# Mutating a nanobody against a metallo-beta-lactamase domain protein

A methionine, the first of two in a row on a helix, is the landmark of this site, with a tyrosine and a proline just before it in the chain. The target is metallo-beta-lactamase domain-containing protein 1 from Trichostrongylidae, and the sequence used may be just one domain of it. The binder is a nanobody (VHH) of 121 residues.

Target sequence: IILYYIILYYIILHYTVGTISIDVPLKGSANQTNDGRYNFVATITLIQDGGKNILVDTGLGTDINGRMQLMNALEKHDLVPPNVDVVVTTHGHPDHAGGVHDFPDAVHYQGWYIHHHTTFNLSSLFEGDRHPLTENVHLMRSAGHSSDDVAVVVNDEKTMGTVIVAGDTFMRREDLDYPMMWKPLSANETEQARSRRNLICEAAWIIPGHGSPFQVTRQMRVQFRC

Starting nanobody: QVQLVETGGGLVQPGGSLRLSCAASGFIFSSYVAGWARQVPGKGLEWVSYINTDGSTDYQDSVKGRFTISRDNAKSTVYLQMNSLKPEDTAVYYCATLAVPPLGSPGKLSWGQGTQVTVSS

A model of the two together, with the target as the first chain:
């Protein structure tokens, strides 16, 4: 009986999250090795809305094990690379953009550019702050960590509320408390601080570029003067 | 084996000064951001200051103008000069470092063991 309820709870949790699905095939991390070096993994997020499959970031091109983990996670969703309709690259650093070649037939978004194969167009981000992707998913400008960072906003008001895939606008939960974790890496600290405030004030949940998803608390909203 | 060892804490009267040092070993110090955080009694950790690899600095508002962070890469050491100390500066001060890869995101903070600073009349 207890096992039955655990299984039923698990099924309900995974199948009652409305028509939208959010999974994190590769949870970002950064770990120091015993010899003082670092292993870096950027977050990869899979969003499914209205029959569209949206992948946010693609990992590091030389990370063979990370690529295998991504492909295995897609397979668990009954997906192969041609089934990914949209790839969003939050910014152009190698650990976020390195696997775009695995999805050559997707529509790719980076900065304010849209491209399919070699054909390029501009998104609404060229002149504004937002660009729609699907009914419940849109892009938002979040520049500052680099010159043209993009966040992905997922409106899931029935379950989790607004979930924002932040890229490196937020590296991890702890960078809210320790500015040394993000400011030294920022291309424009003032712009990134504005972007960070905009994301915190809108989100119920943040998926950071190099850490676990975290819930936005009332205290965080006060800290950012929402 | 990454190690950070803080020294220079102690008891000081309000208005006094202390200089904290943090000796780093087990990594190439010049490639890391270094900084200080403090644990005030009854509160969580709060950041105090950091110094980037290029020598640029930042400070929490409550210590600006009173505290100065510096680094000596040849000695693998970061310093915190604390002047005009107030009772509210009483805390355990922790040294922290963070790798700054050329194009990547930062790792987790590495922490020292802490040094007690007590400011009391």
């Amino acid at each position: 009986i207890i096992l039955y309820y655990i299984i039923l709870y698990y099924i309900i949790l995974h199948y009652t999250v409305g028509t939208i699905s959010i999974d994190v095939p590769l949870k970002g991390s950064a770990n120091q090795t015993n010899d003082g070096r670092y292993n870096f993994v950027a977050t990869i997020t899979l969003i499914q809305d209205g029959g569209k499959n949206i992948l946010v970031d693609t990992g590091l091109g030389t990370d063979i094990n990370g690529r295998m983990q991504l492909m295995n996670a897609l397979e668990k969703h009954d997906l192969v690379p041609p089934n990914v309709d949209v790839v969003v690259t939050t910014h152009g650093h190698p650990d976020h953009a390195g696997g775009v070649h695995d999805f050559p037939d997707a529509v790719h978004y980076q900065g304010w550019y849209i491209h399919h194969h070699t054909t390029f167009n501009l998104s609404s981000l060229f002149e504004g702050d937002r660009h729609p992707l699907t009914e419940n998913v849109h892009l938002m400008r979040s520049a500052g960590h680099s010159s043209d960072d993009v966040a992905v906003v997922v409106n899931d008001e029935k379950t989790m509320g607004t979930v924002i895939v932040a890229g490196d606008t937020f590296m991890r939960r702890e960078d809210l408390d320790y500015p040394m974790m993000w400011k030294p890496l920022s291309a424009n600290e003032t712009e990134q601080a504005r972007s960070r405030r905009n994301l915190i004030c809108e989100a119920a949940w943040i998926i950071p570029g190099h850490g676990s998803p975290f819930q936005v608390t009332r205290q965080m909203r006060v800290q950012f003067r929402c | 084996q990454v190690q950070l060892v803080e020294t220079g804490g102690g008891l000081v009267q309000p208005g006094g000064s202390l200089r904290l040092s943090c000796a780093a070993s087990g990594f190439i110090f010049s490639s890391y951001v270094a900084g200080w955080a403090r644990q005030v009694p009854g509160k969580g950790l709060e950041w105090v200051s950091y110094i980037n690899t290029d020598g640029s600095t930042d400070y929490q508002d409550s210590v600006k103008g009173r505290f100065t962070i510096s680094r000596d890469n040849a000695k693998s050491t970061v310093y915190l000069q604390m002047n005009s100390l107030k009772p509210e500066d009483t805390a355990v001060y922790y040294c922290a470092t963070l790798a700054v890869p050329p194009l990547g995101s930062p790792g987790k903070l590495s922490w020292g063991q802490g040094t007690q600073v007590t400011v009391s009349s």

All structures here are computed, and every change in binding is a prediction that no experiment has checked. Residues are numbered sequentially along each chain, so nanobody positions do not follow an antibody numbering scheme.

In the starting model, the nanobody's CDR3 reaches from the target's strand residues Y38 and F40 to M180 and M181 on the helix. Framework residues W47 and W111 lie against target Y178, and D58 in CDR2 forms a salt bridge with target K183. Each variant is built from the parent, meaning the best design so far, and is compared with it.

## 1. L109G

L109G, in CDR3, is predicted to weaken binding greatly. In the parent, the leucine rests against target Y178, M180 and M181, a hydrophobic patch made of an aromatic ring and flexible thioether side chains. With glycine, the nanobody cannot be placed reliably on the target. Glycine has no side chain to cover the patch and also loosens the backbone, and either effect could explain the loss. L109 stays.

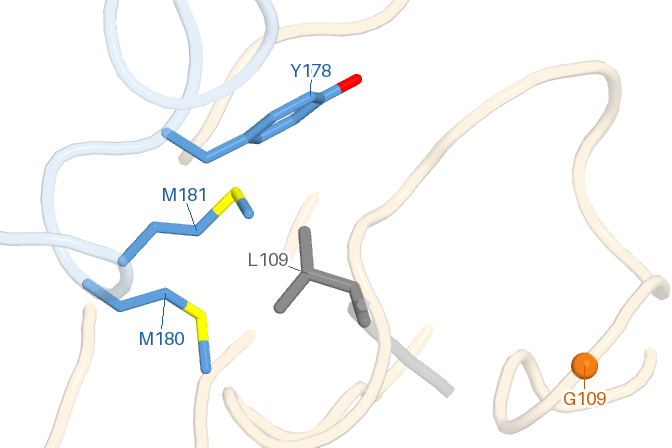
L109G laid onto the parent's pose beside target Y178, M180 and M181, with the old side chain gray, the new residue orange and the target's residues blue. The close-ups each come from a single predicted structure, whose polar contacts are dashed; some don't hold up in repeat predictions, and the text doesn't count them.

## 2. F27G

Predicted binding is essentially unchanged by F27G in CDR1. The phenylalanine only grazes target G36, and the glycine makes no consistent contact. Removing a whole aromatic ring appears to cost little when that ring lies at the rim of the interface. With nothing gained, the parent keeps F27.

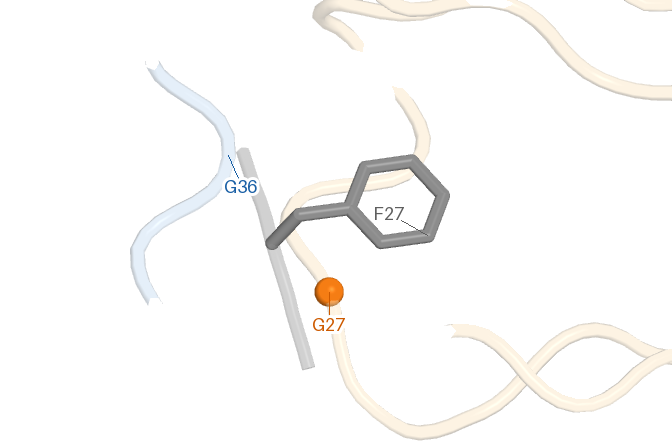
Close-up of F27G with target G36.

## 3. A96L

A96L, at the base of CDR3, is predicted to strengthen binding. Alanine scarcely reaches target M180, whereas the longer leucine settles against it. Farther along the loop, S105 and the backbones of P106 and G107 gain hydrogen bonds to target R172, while N52 in CDR2 loses contact with target P184.

The leucine plausibly fills a hydrophobic gap beside the methionine, and it may also help seat the loop against the arginine. This variant becomes the parent.

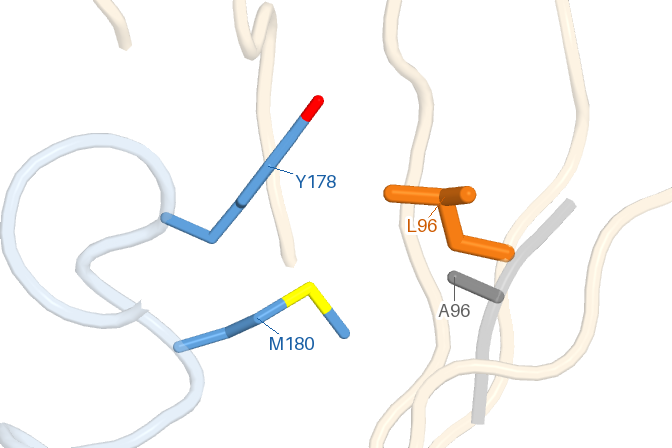
Close-up of A96L with target Y178 and M180.

## 4. L96I

With L96I, predicted binding stays about level. Isoleucine meets target M180 just as leucine does. Elsewhere, nanobody Y32 picks up a contact with target Q32 and N52 returns to target P184, without a net benefit. Taken together with the alanine, this suggests that position 96 needs enough hydrophobic reach to meet the methionine, while the branching matters little. L96 is retained.

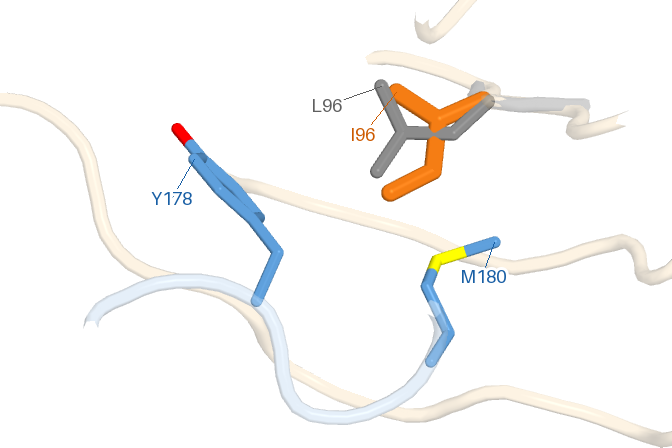
Close-up of L96I with target Y178 and M180.

## 5. L109D

A large weakening of binding is predicted for L109D. The leucine's contacts with target Y178, M180 and M181 give way to a model with no dependable docking position. Aspartate branches much as leucine does, but it is charged, and burying a carboxylate against this patch would strip away its water with no positive partner in return. Since glycine fares badly too, the shared cause is probably the loss of hydrophobic cover. The parent is unchanged.

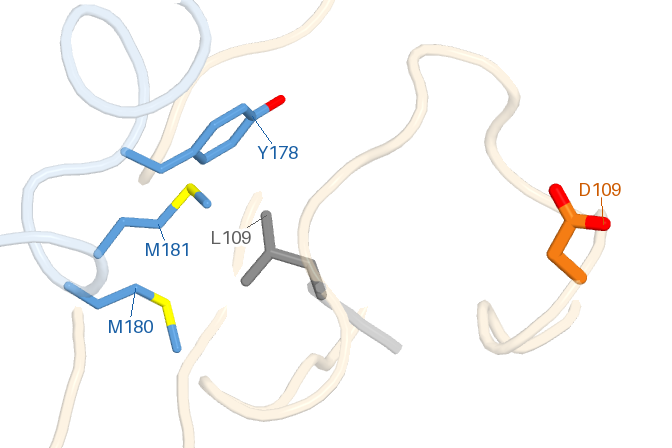
L109D laid onto the parent's pose beside target Y178, M180 and M181.

## 6. K108Q

The CDR3 mutation K108Q is predicted to strengthen binding. In the parent, the lysine only brushes target A30 and R172. The glutamine forms a hydrogen bond with target N31.

Its neutral amide can both donate and accept hydrogen bonds, which suits this polar edge of the site. The mutation also removes a positive charge from beside the arginine, so relief of repulsion may contribute. Q108 is carried forward.

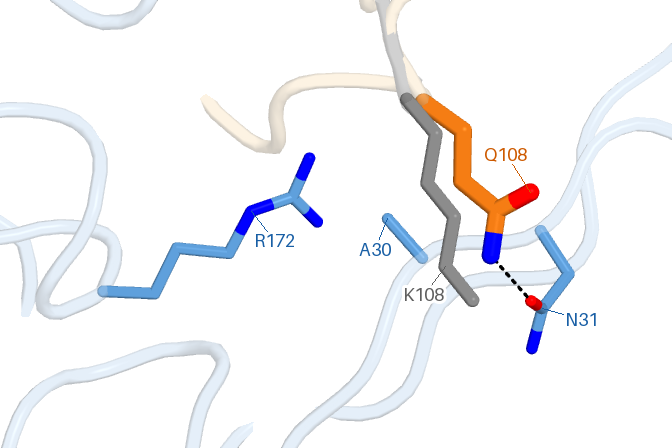
Close-up of K108Q with target A30, N31 and R172.

## 7. L98I/A99W/L103A

Together, the CDR3 mutations L98I/A99W/L103A are predicted to strengthen binding. At position 98, leucine touches both target M180 and M181, and isoleucine keeps only M181. At 99, alanine meets target Y38 alone, while tryptophan spans Y38 and F40. At 103, the leucine's contact with target H93 is replaced by a faint approach of alanine to target L185. Nanobody V33 also loses target P184, and L109 loses M180.

A broad indole against aromatic strand residues is an attractive explanation for a gain despite these losses, but none of the mutations is tested alone, so the credit belongs to the set. All three enter the parent.

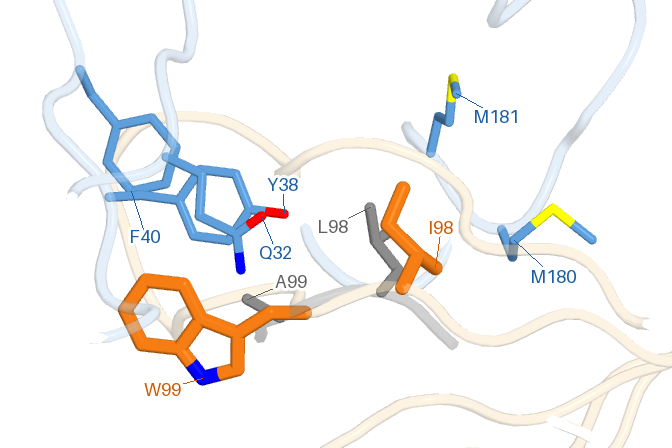
Close-up of L98I and A99W with target Q32, Y38, F40, M180 and M181.

## 8. L109W

L109W is predicted to weaken binding severely. The parent's leucine now lies against target Y178 and M181, and replacing it with tryptophan leaves the placement of the nanobody uncertain. Tryptophan is hydrophobic, so that property alone is apparently not enough. The space seems to suit a medium aliphatic side chain, with a rigid double ring too bulky to fit. Leucine remains.

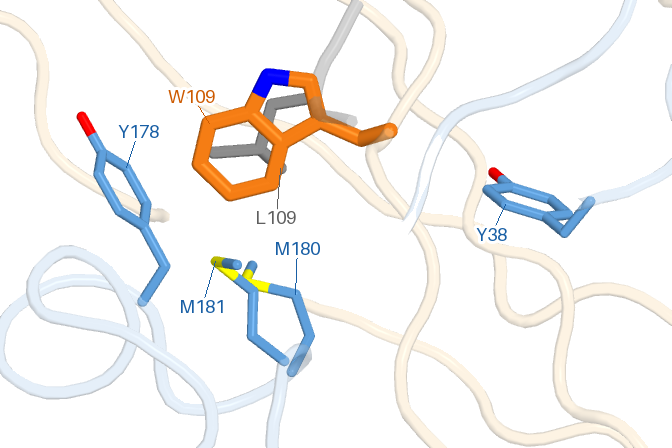
Close-up of L109W with target Y38, Y178, M180 and M181.

## 9. Y50W/G107D/Q108W

For Y50W/G107D/Q108W, which alters both CDR2 and CDR3, the prediction is much weaker binding. Y50 lies on target P179 and M180, whereas W50 meets M180, K183 and P184. D107 trades the glycine's backbone hydrogen bond to target R172 for a salt bridge with it. In this parent, Q108 hydrogen-bonds to the backbone of target A30, rests against target Y38 and bonds to it through its own backbone. W108 lies against R172 and M181 instead.

The whole nanobody shifts. I28 and S31 in CDR1 gain contacts around target Q32, N34 and D35, while W99 and P101 leave target F40 and V100 leaves target L185. The new contacts, salt bridge included, seem not to make up for an unseated CDR3, though no single mutation can be blamed. None is kept.

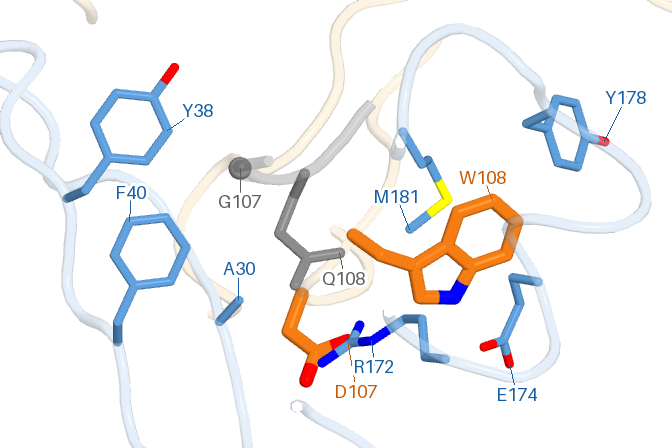
Close-up of Q108W and G107D with target A30, Y38, F40, R172, E174, Y178 and M181.

## 10. V33I/W99G/S105H

V33I/W99G/S105H is predicted to weaken binding by a wide margin. In CDR1, position 33 moves its contact from target M180 to P184. In CDR3, G99 hardly reaches target Y38, where tryptophan covered both Y38 and F40. H105 keeps the serine's contacts with target F40 and H210 and adds hydrogen bonds to target D95 and H210, but gives up the one to R172. Q108 also loses its bond to the target A30 backbone and its packing against Y38.

Uncovering the aromatic patch may outweigh the histidine's new polar contacts, although the three effects cannot be separated. The parent stands.

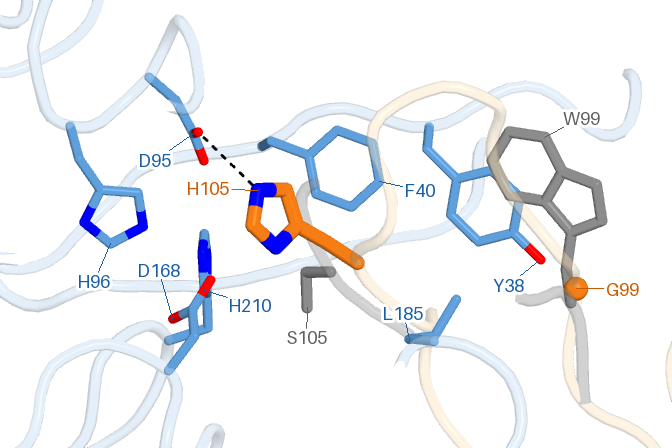
Close-up of S105H and W99G with target Y38, F40, D95, H96, D168, L185 and H210.

## 11. P106A

Binding is predicted to weaken sharply with P106A in CDR3. Proline nestles against target M171 and M181 while its backbone hydrogen-bonds to R172. Alanine keeps that bond and M181 but loses M171. The neighbors suffer too, as S105 lets go of R172 and Q108 of the target A30 backbone. Nanobody V33 moves from target M180 to P184, and Y32 and W47 gain contacts with target Y38 and M180, respectively.

The proline ring probably does two jobs, providing a nonpolar surface for the methionines and holding the loop in a shape that aligns nearby hydrogen bonds. P106 is retained.

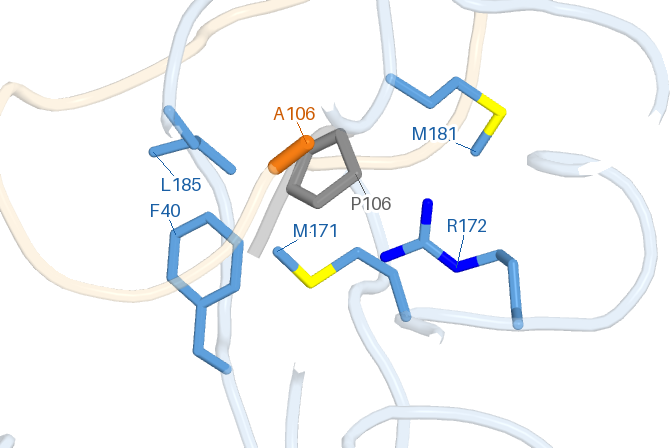
Close-up of P106A with target F40, M171, R172, M181 and L185.

## 12. L109I

L109I makes no appreciable difference to predicted binding. Isoleucine touches target Y178 and M181, as leucine does. Set beside glycine, aspartate and tryptophan, it supports the view that this position needs a nonpolar side chain of about leucine's volume, with some freedom in shape. The parent continues with L109.

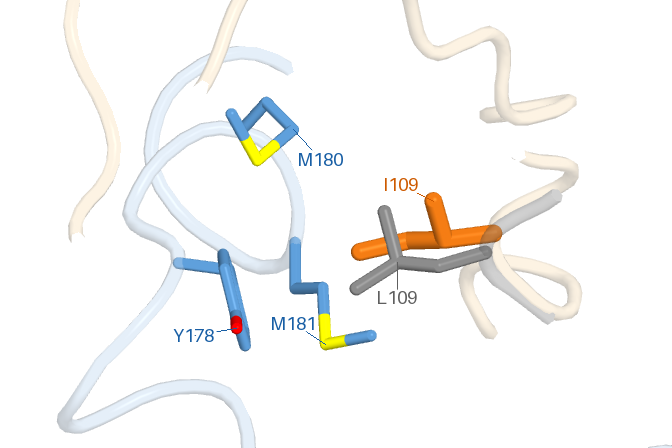
Close-up of L109I with target Y178, M180 and M181.

## 13. P106D/G107I/Q108D

Three consecutive CDR3 mutations, P106D/G107I/Q108D, are predicted to weaken binding greatly. In the parent, this stretch touches target M171 and M181 and hydrogen-bonds to R172, A30 and Y38. The variant finds no trustworthy binding position, so its contacts cannot be read.

Acidic residues might look well matched to the nearby arginine, but D106 puts a charge where proline met methionines, and I107 restricts a backbone that may need glycine's freedom. D108 is also shorter than glutamine and lacks its side-chain hydrogen-bond donor. Any of these could contribute, and the set is dropped.

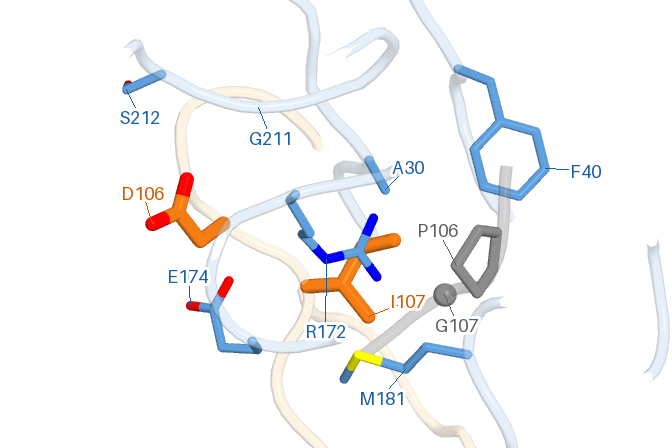
P106D and G107I laid onto the parent's pose beside target A30, F40, R172, E174, M181, G211 and S212.

## 14. Y50L

Y50L, in CDR2, is predicted to weaken binding substantially. The tyrosine lies against target P179 and M180, and with leucine the model no longer settles on a credible complex. Aromatic rings pair well with both proline rings and methionine sulfur. Leucine is nonpolar but has neither the flat face nor the reach of tyrosine, which may be why it cannot stand in. Y50 stays.

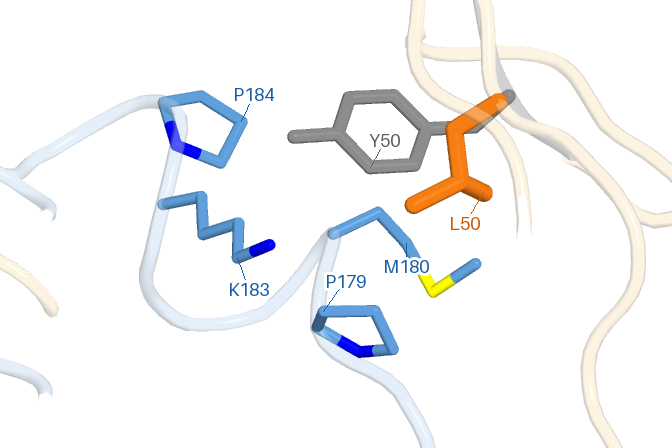
Y50L laid onto the parent's pose beside target P179, M180, K183 and P184.

## 15. I98L/S105Q/Q108A

Far weaker binding is predicted for I98L/S105Q/Q108A, all in CDR3. In the parent, I98 touches target M181, S105 sits by target F40 and H210 while bonding to R172, and Q108 engages target A30 and Y38. The variant's placement is too uncertain to show what replaces these contacts.

Leucine at 98 was accommodated in earlier parents, so suspicion falls more on crowding by glutamine at 105 or the missing amide at 108, though this variant isolates neither. The parent is kept.

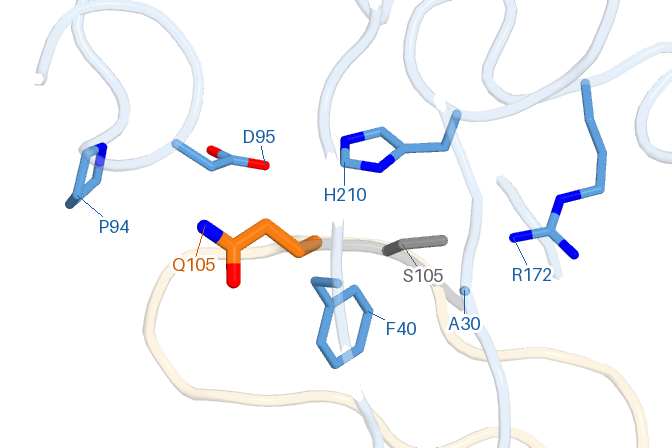
Close-up of S105Q with target A30, F40, P94, D95, R172 and H210.

## 16. Y50D

Y50D is predicted to weaken binding drastically. The tyrosine's contacts with target P179 and M180 give way to an unresolved placement of the nanobody. Aspartate is short and charged, a poor match for these nonpolar residues, and target K183 nearby evidently offers no rescue. Because uncharged leucine does badly too, losing the ring is the simplest common explanation. The parent keeps Y50.

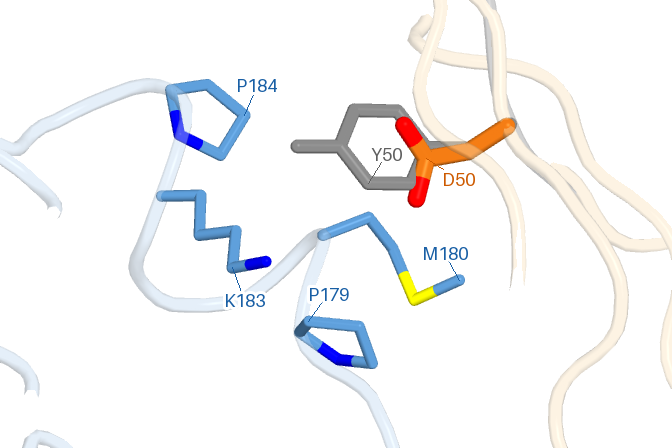
Y50D laid onto the parent's pose beside target P179, M180, K183 and P184.

## The resulting design

The best design is variant 7, which differs from the start by A96L/L98I/A99W/L103A/K108Q, all in CDR3. It is predicted to bind far more strongly than the starting nanobody, and its interface is modelled with confidence.

Final nanobody: QVQLVETGGGLVQPGGSLRLSCAASGFIFSSYVAGWARQVPGKGLEWVSYINTDGSTDYQDSVKGRFTISRDNAKSTVYLQMNSLKPEDTAVYYCLTIWVPPAGSPGQLSWGQGTQVTVSS

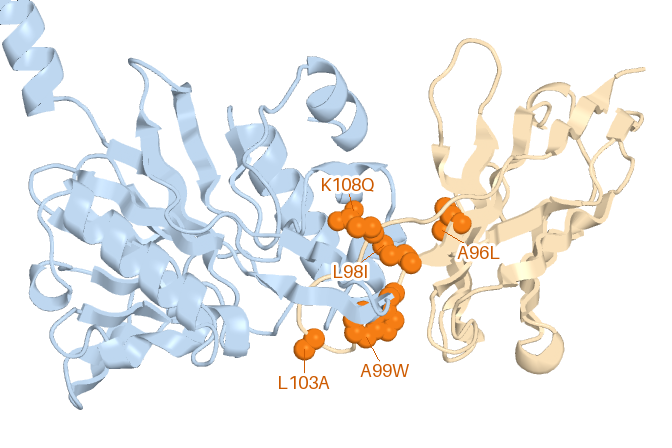
The whole final complex, with the target pale blue, the nanobody pale orange and the side chains that differ from the start shown as orange spheres.

## What this target wants from a binder

The predictions favor closely fitted hydrophobic cover over the target's Y178 to M181 stretch. On the nanobody, that means leucine or isoleucine at 96 against M180 and at 109 against Y178 and M181, with tyrosine at 50 over P179 and M180. V33, W47, I98 and W111 complete this surface, and D58 pairs with target K183, though their individual contributions are untested.

Farther along CDR3, the predictions favor proline at 106 against target M171 and M181, and neutral glutamine over lysine at 108, near target A30 and Y38. The best design also keeps the small S105 and G107 bonded to target R172 and lays W99 across target Y38 and F40, but the evidence for these choices comes only from combined mutations. Nanobody F27, at the rim, appears dispensable.

The changes to avoid, on these predictions, are glycine, aspartate or tryptophan at 109, leucine or aspartate at 50, and replacing the proline at 106. New salt bridges or hydrogen bonds do not appear to pay when they come with a loss of CDR3's fit against the target's aromatic and hydrophobic residues.